# Substitutions in a minibinder against ribosomal RNA large subunit methyltransferase H

The starting design was an 88-residue helical minibinder that rested mainly through helices 3 and 5 on its target, ribosomal RNA large subunit methyltransferase H from the Patescibacteria group. All structures and binding effects described here were computed, and none was measured.

Target sequence: MDIRLICVGRLKENHWSGAQKEYLKRLRPYLRLKVEEVEAEPISRTVPPEESKRRESERLSDRLTDDELIVVLDRRGDRLPSGDFARFLRQEGEPGRRLTFVVGGTTGLSDELLARSQKKISLSEMTFPHELARVILLEQLYRAMTILTGKRYHY

Starting design: SKAAETAKELRRLVKKGDFEAALKLLEKALAEKISLPHGVSVEALHLAAETSDSGSSSGSSSGAKFFKDDKNFFNFFEIALFLMYKDQ

The predicted pose of the binder on its target:
């Protein structure tokens, strides 16, 4: 199964990068997984939220191609129980088409990028910072792989 | 309920900065198979992250010292996250 994760920004804090590293290590036996980062456009006096969103979404869109299945993290997306998420990964990841997960920055994703996606999922009704959202997604991927293979979740 | 009582106590401990006691509470909740509400779990994860960051620059709190051991931070994060999604 070939999975790609495209995110806005870097994990600057050691605890986030350490958590990412641990889940990537655990996922290695199950998936070919690649994490890519585009440059963030922080909100400032000269860059309002809508401009930040537009610029970041353009950078994400420039990395995407038509031969991948695009899954966005969006608060209004489908909230999948872990078993349903595992089934989704099996059904869509097995045909040899790359699954690409897109994690926006603080301002979220543009409507154009959302419309381009084949699936929208939500990690929670609550908004997460993008670092937390990325690491939660990685944990959910690990959880799904333990479900699909019948292996014990190691924590 | 047990879940509500655990959530209330977790919030109290993390706001107090007692992350060692908070981790012990999480370990107990894990052993008893108690889930956590998302809102409390997100708050706890944010506070743990903020405390861990201040420890890397200036370790003046007991929480910051506790999280200097990377195992303590990761264990806190993962158990809180596991219990937050346990019943989904």
């Amino acid at each position: 199964m070939d999975i790609r994760l495209i995110c806005v920004g870097r994990l600057k804090e050691n605890h986030w990068s350490g958590a990412q590293k641990e889940y990537l290590k655990r996922l290695r036996p199950y998936l070919r997984l690649k994490v890519e980062e585009v440059e963030a456009e922080p909100i400032s006096r000269t860059v309002p939220p809508e401009e930040s969103k537009r610029r970041e979404s353009e950078r994400l869109s420039d990395r995407l191609t038509d031969d991948e299945l695009i899954v966005v993290l969006d608060r209004r997306g489908d909230r999948l129980p872990s078993g349903d998420f595992a089934r989704f990964l099996r059904q869509e990841g097995e045909p040899g088409r790359r699954l690409t997960f897109v994690v926006g920055g603080t301002t979220g994703l543009s409507d154009e990028l959302l419309a381009r996606s084949q699936k929208k999922i939500s990690l929670s009704e609550m908004t997460f910072p993008h670092e937390l959202a990325r690491v939660i997604l990685l944990e959910q991927l690990y959880r799904a792989m333990t479900i699909l293979t019948g292996k014990r979740y190691h924590y | 309920s047990k879940a509500a009582e655990t959530a209330k106590e977790l919030r109290r401990l993390v706001k107090k900065g007692d992350f060692e006691a908070a981790l012990k509470l999480l370990e107990k909740a894990l052993a008893e198979k108690i889930s956590l509400p998302h809102g409390v779990s997100v708050e706890a994860l944010h506070l743990a992250a903020e405390t861990s960051d201040s420890g890397s620059s200036s370790g003046s709190s007991s929480g910051a010292k506790f999280f200097k051991d990377d195992k303590n931070f990761f264990n806190f994060f993962e158990i809180a996250l596991f219990l937050m999604y346990k019943d989904q």

Binder helix 3 ran from target Ser124 and Phe128 to target His15 and Trp16. Helix 5 laid Phe73, Phe74, Phe77, Leu81 and Tyr85 across the target's helices, and its Glu78 paired with target Arg26.

Trial 1. The change p.Phe73His replaced a helix 5 ring that lay against target His15. It was predicted to weaken binding, and the starting design remained the incumbent. The variant could not be placed reliably on the target, so no contacts were available to explain the result.

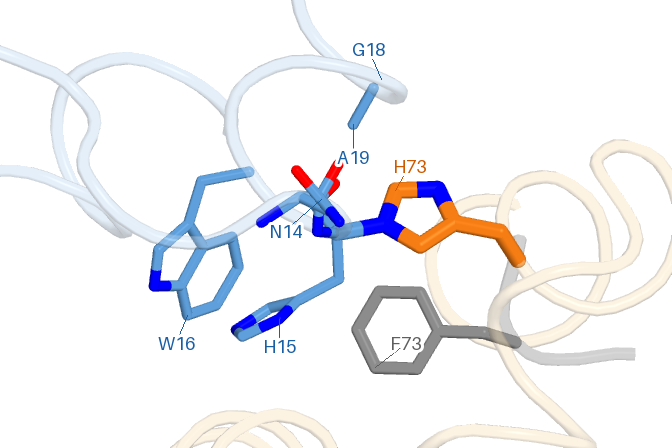
The change p.Phe73His, with the old side chain gray, the new one orange, and target residues including His15, Trp16 and Ala19 blue. In every panel, a dashed line is a polar contact in that particular model; a bond that most other predictions lack is treated as absent in the text.

Trial 2. In helix 3, p.Val42Ala shortened a side chain that touched target Phe128. This was predicted to strengthen binding greatly and was carried forward. Ala42 met both Met126 and Phe128 in the target loop, and binder His46 also reached Met126. Removing the branched side chain probably let the helix settle closer.

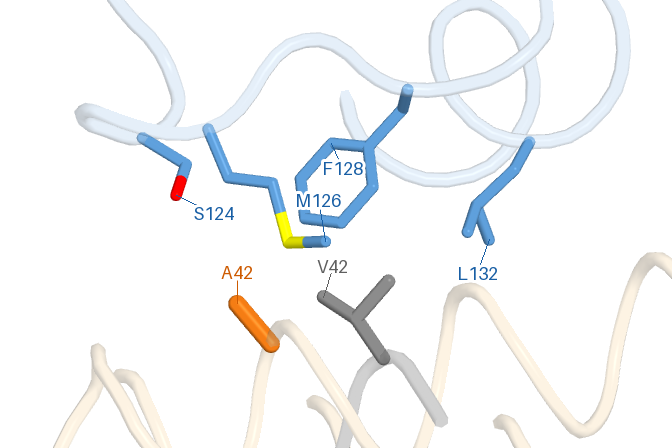
The change p.Val42Ala beside target Met126 and Phe128.

Trial 3. Binder Phe73, now against target His15 and Trp16, was altered by p.Phe73Thr. The change was predicted to be severely damaging. Thr73 retained only His15, and binder Asp53 lost its hydrogen bond to that residue, although contacts formed elsewhere. A small polar group presumably could not cover the target's rings as phenylalanine had.

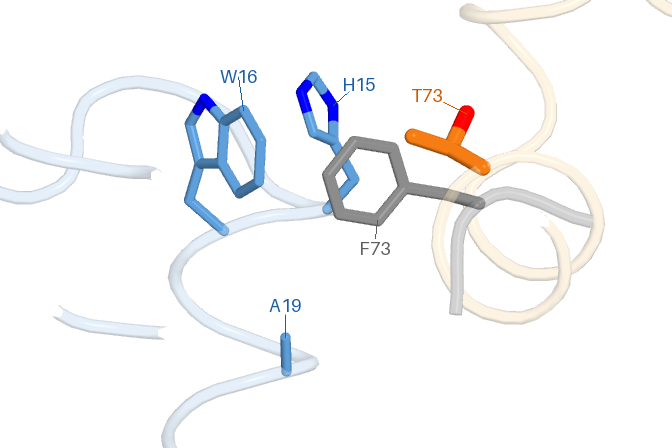
The change p.Phe73Thr with target His15, Trp16 and Ala19.

Trial 4. The change p.Leu30Met affected a helix 2 residue resting on target Tyr155. It was predicted to be tolerated, without benefit, and was not retained. Met30 touched the same tyrosine, suggesting that either nonpolar chain could serve.

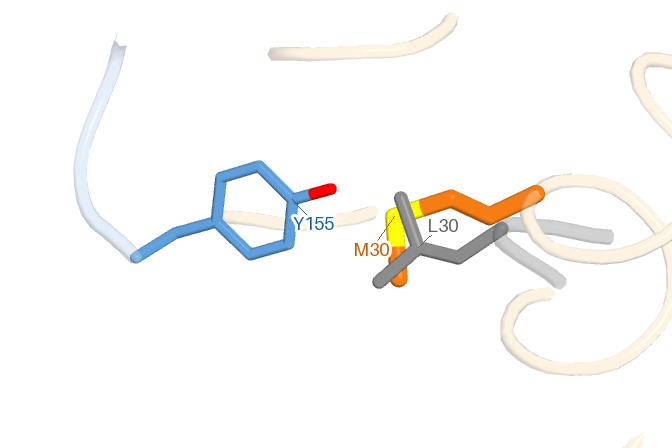
The change p.Leu30Met next to target Tyr155.

Trial 5. In helix 5, p.Tyr85Ile removed a side chain that hydrogen-bonded to the backbone of target Leu123 and lay against target Gln140 and Arg143. Much weaker binding was predicted. Ile85 kept the packing but lost the bond, and the backbone bonds from binder Leu81 and Phe82 to Arg143 also disappeared. A polar ring may have been needed to seat this end of the helix.

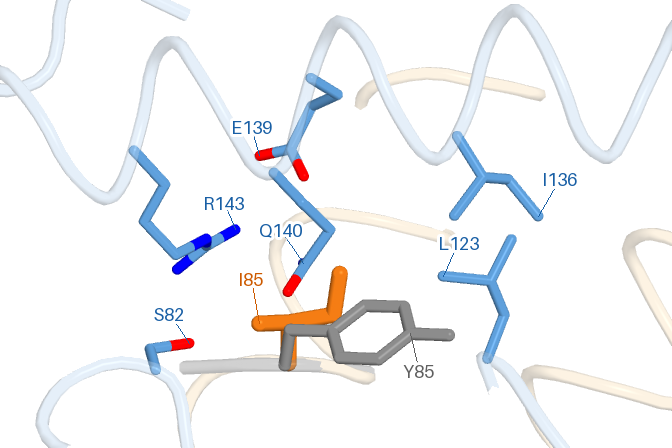
The change p.Tyr85Ile among target Leu123, Gln140 and Arg143.

Trial 6. The change p.Ala42Leu enlarged the binder residue facing target Met126 and Phe128. It was predicted to weaken binding sharply. No dependable bound arrangement emerged, so crowding against the loop was a plausible cause that contacts could not confirm.

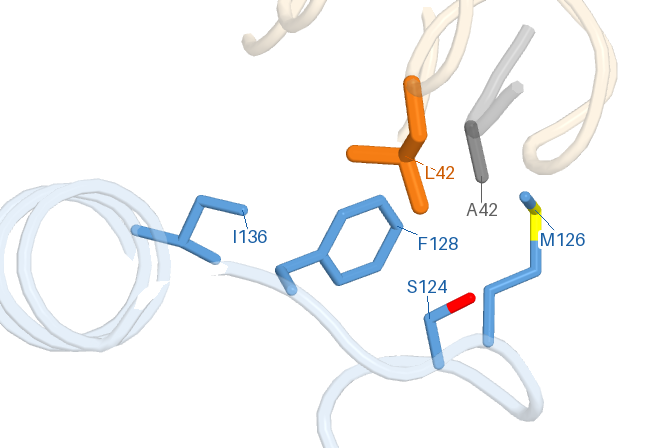
The change p.Ala42Leu near target Met126, Phe128 and Ile136.

Trial 7. With p.Tyr85His, a different ring replaced the tyrosine that bonded to target Leu123 and touched target Gln140 and Arg143. Predicted binding was essentially unchanged, and the incumbent stood. His85 kept the packing and hydrogen-bonded to Gln140. Unlike isoleucine, it offered a flat polar ring, which apparently compensated for the lost Leu123 bond.

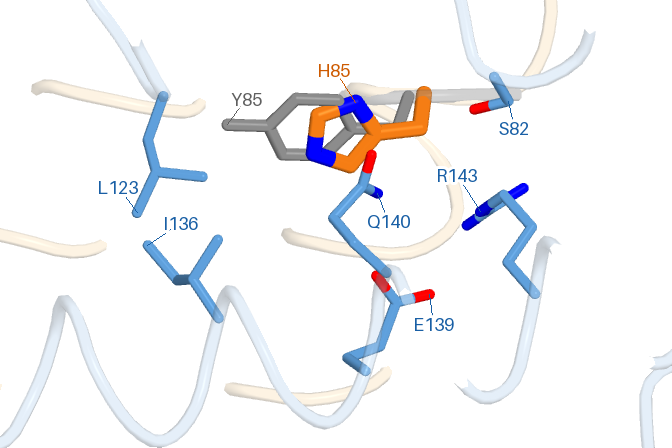
The change p.Tyr85His with target Leu123, Gln140 and Arg143.

Trial 8. In helix 3, p.Ser56Met lengthened a residue that only grazed target Glu13. The change was predicted to be neutral and was not kept. Met56 found no lasting partner on the target, so its extra nonpolar surface probably went unused.

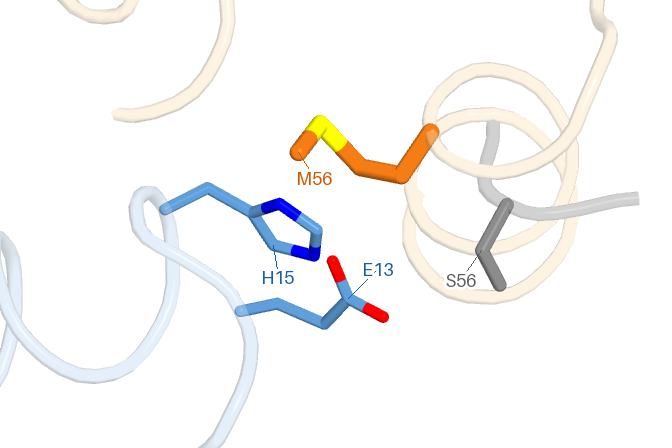
The change p.Ser56Met near target Glu13 and His15.

Trial 9. At the binder's C terminus, p.Gln88His replaced a residue lying against target Pro81. It was predicted to be tolerated but did not displace the incumbent. His88 merely brushed target Ser82 and Gly83, consistent with a terminal side chain that contributed little.

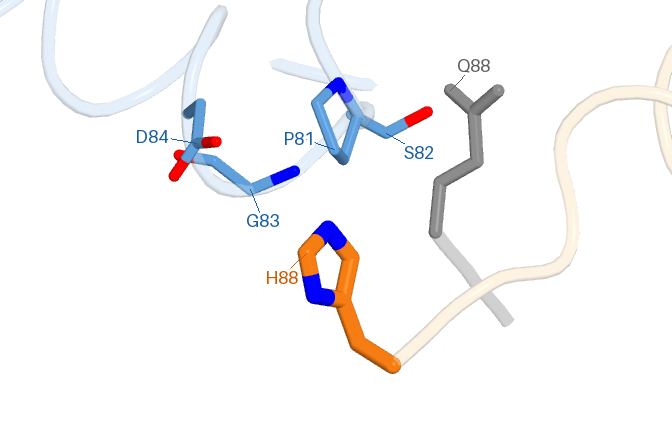
The change p.Gln88His near target Pro81, Ser82 and Gly83, with the old binder superimposed on the new pose.

Trial 10. The change p.Ser52Ala removed the hydroxyl from a helix 3 residue that touched and hydrogen-bonded to target His15. It was predicted to be advantageous and joined p.Val42Ala in the incumbent. Ala52 still lay against His15 without the bond, and binder Asp70 gained contact with target Asn14. Alanine's greater helix propensity may have outweighed a hydrogen bond of little net value.

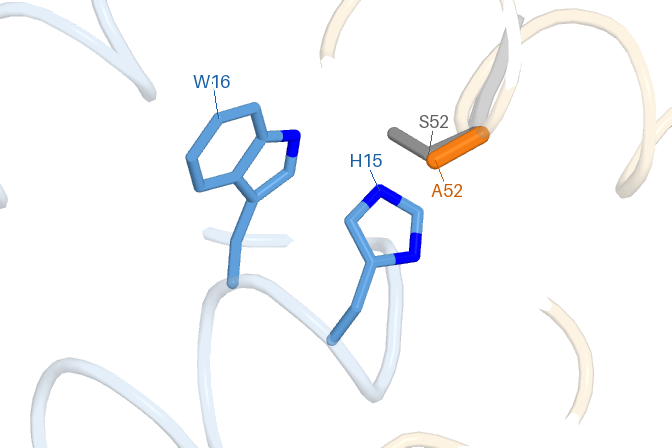
The change p.Ser52Ala beside target His15 and Trp16.

Trial 11. At the next binder position, p.Asp53Met replaced a carboxylate that hydrogen-bonded to target His15 and Trp16. Binding was predicted to weaken. Met53 rested on Trp16 but formed neither bond, and binder Asp70 lost contact with His15. Nonpolar packing seemed a poor substitute for a good hydrogen-bond acceptor here.

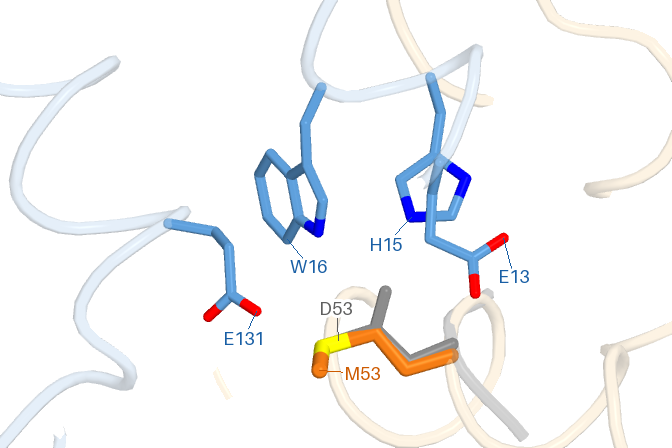
The change p.Asp53Met with target Glu13, His15, Trp16 and Glu131.

Trial 12. In helix 5, p.Leu81Thr altered a residue that touched target Ile136 and Glu139 and made a backbone hydrogen bond to target Arg143. The change was predicted to strengthen binding and entered the incumbent. Thr81 kept the Glu139 and Arg143 interactions, while binder Tyr85 took over the contact with Ile136 and binder Phe77 lost that with target Trp16. The smaller, more polar residue may have suited the neighboring glutamate and left room for the tyrosine.

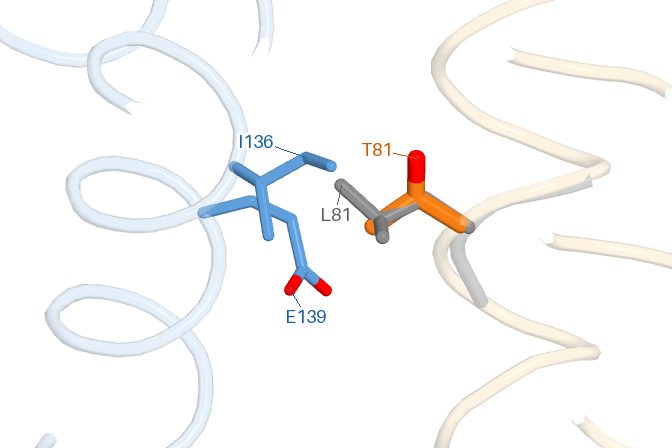
The change p.Leu81Thr beside target Ile136 and Glu139.

Trial 13. The change p.Ala42Met put a long, flexible chain where alanine had met target Met126 and Phe128. It was predicted to be damaging. Met42 reached instead to target Leu123, Ser124 and Ile136. Binder His38 lost its bond to Ser124, and binder Tyr85 lost its Leu123 bond and Ile136 contact, suggesting that methionine intruded on space its neighbors had used.

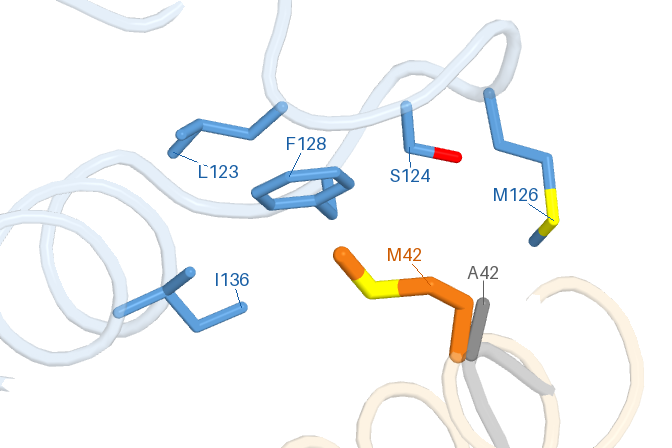
The change p.Ala42Met among target Leu123, Ser124, Met126, Phe128 and Ile136.

Trial 14. In helix 5, p.Lys86Glu reversed the charge of a residue in marginal contact with target Arg143. No appreciable effect on binding was predicted, and lysine was retained. Glu86 did form a salt bridge with Arg143, but the cost of shedding water from the charges may have offset their attraction.

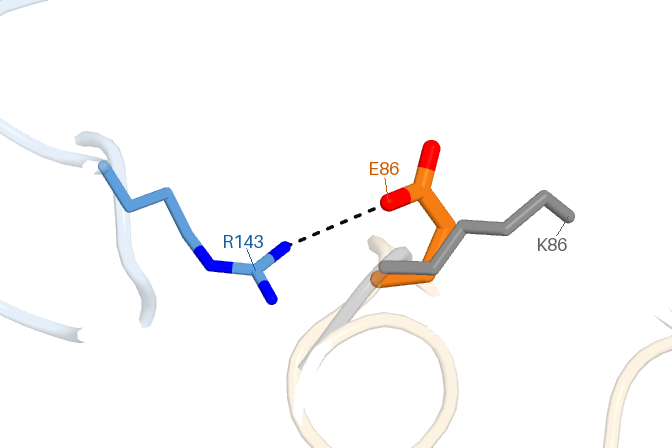
The change p.Lys86Glu next to target Arg143.

Trial 15. The change p.Phe74Tyr added a hydroxyl to the helix 5 ring seated on target Ala19, Glu22 and Tyr23. This was predicted to weaken binding. Tyr74 lay against target His15, Gly18 and Ala19, having left Glu22 and Tyr23. The hydroxyl probably fitted poorly in the original site and displaced the ring along the target helix.

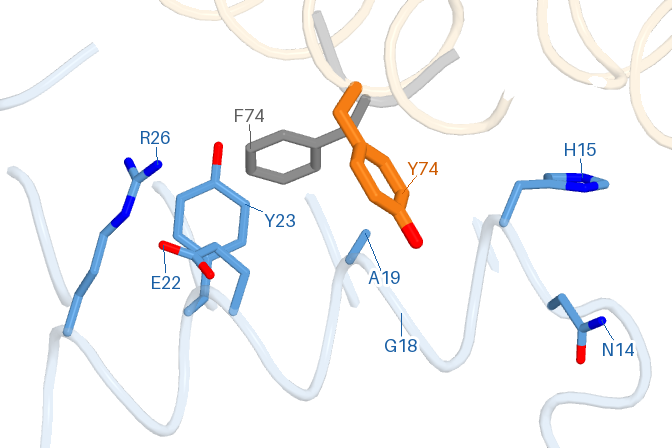
The change p.Phe74Tyr with target His15, Gly18, Ala19, Glu22 and Tyr23.

Trial 16. One helical turn further on, p.Glu78Val replaced the residue that formed a salt bridge with target Arg26 and touched target Tyr155. The change was predicted to be highly damaging. Val78 kept only the tyrosine contact, making loss of the charge pair the likeliest cause, perhaps compounded by valine's low helix propensity.

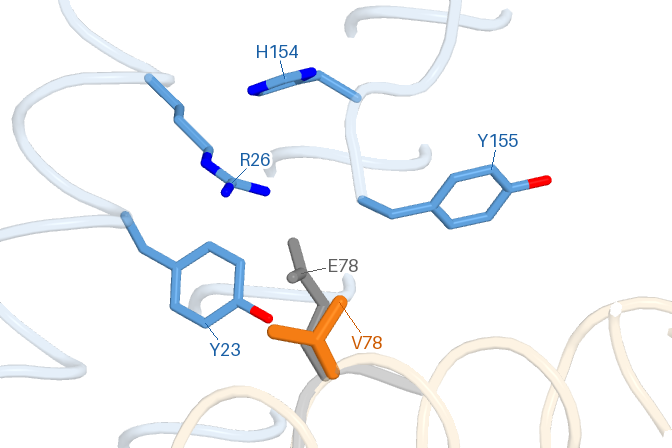
The change p.Glu78Val near target Arg26 and Tyr155.

Trial 17. In helix 3, p.Ala49Gly removed a methyl group resting on target Trp16. It was predicted to be tolerated, with no gain, and was not adopted. Gly49 only skimmed target His15 and Trp16, but a new contact between binder Leu45 and target Leu132 may have helped compensate.

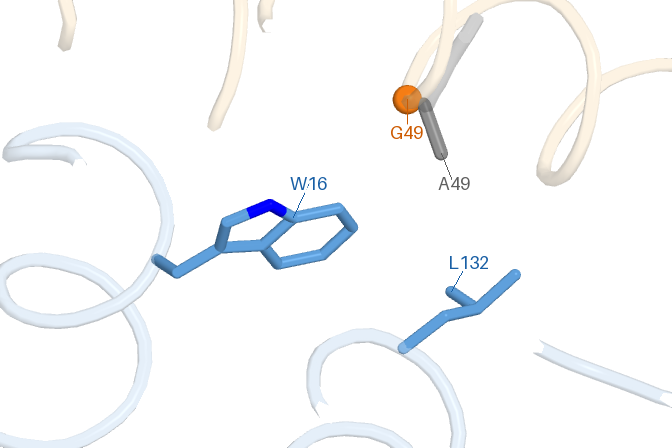
The change p.Ala49Gly beside target Trp16 and Leu132.

The best design overall carried p.Val42Ala + p.Ser52Ala + p.Leu81Thr. It was predicted to bind far more strongly than the starting design, and its interface was modelled with confidence.

Final design: SKAAETAKELRRLVKKGDFEAALKLLEKALAEKISLPHGVSAEALHLAAETADSGSSSGSSSGAKFFKDDKNFFNFFEIATFLMYKDQ

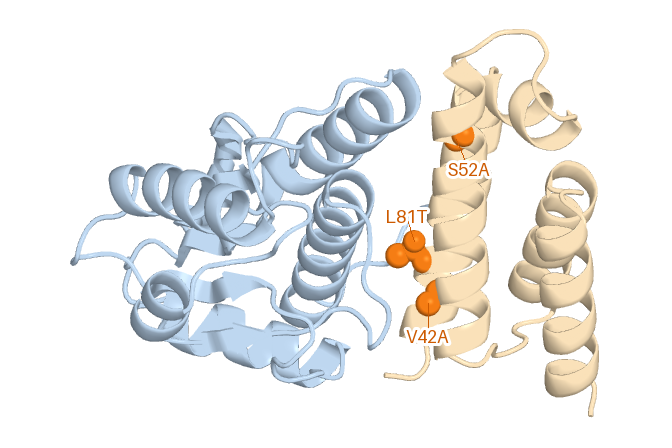
The whole final complex, with the target pale blue, the binder pale orange, and side chains differing from the start as orange spheres.

Taken together, the predictions favored an interface carried by binder helices 3 and 5, with small residues at selected contacts: alanine at 42 against target Met126 and Phe128, alanine at 52 against target His15, and threonine at 81 beside target Glu139. They favored phenylalanine at 73 and 74 along the target helix bearing His15 and Tyr23, and a hydrogen-bonding ring, tyrosine or histidine, at 85. Acidic side chains were preferred at 53, bonding to target His15 and Trp16, and at 78, pairing with target Arg26. Binder Phe77 covered target Leu132, Val135 and Ile136 but was never varied, while the changes tried at 30, 49, 56, 86 and 88 made little difference. The predictions argued against bulk at 42, more polar replacements at 73 or 74, and nonpolar replacements at 53, 78 or 85.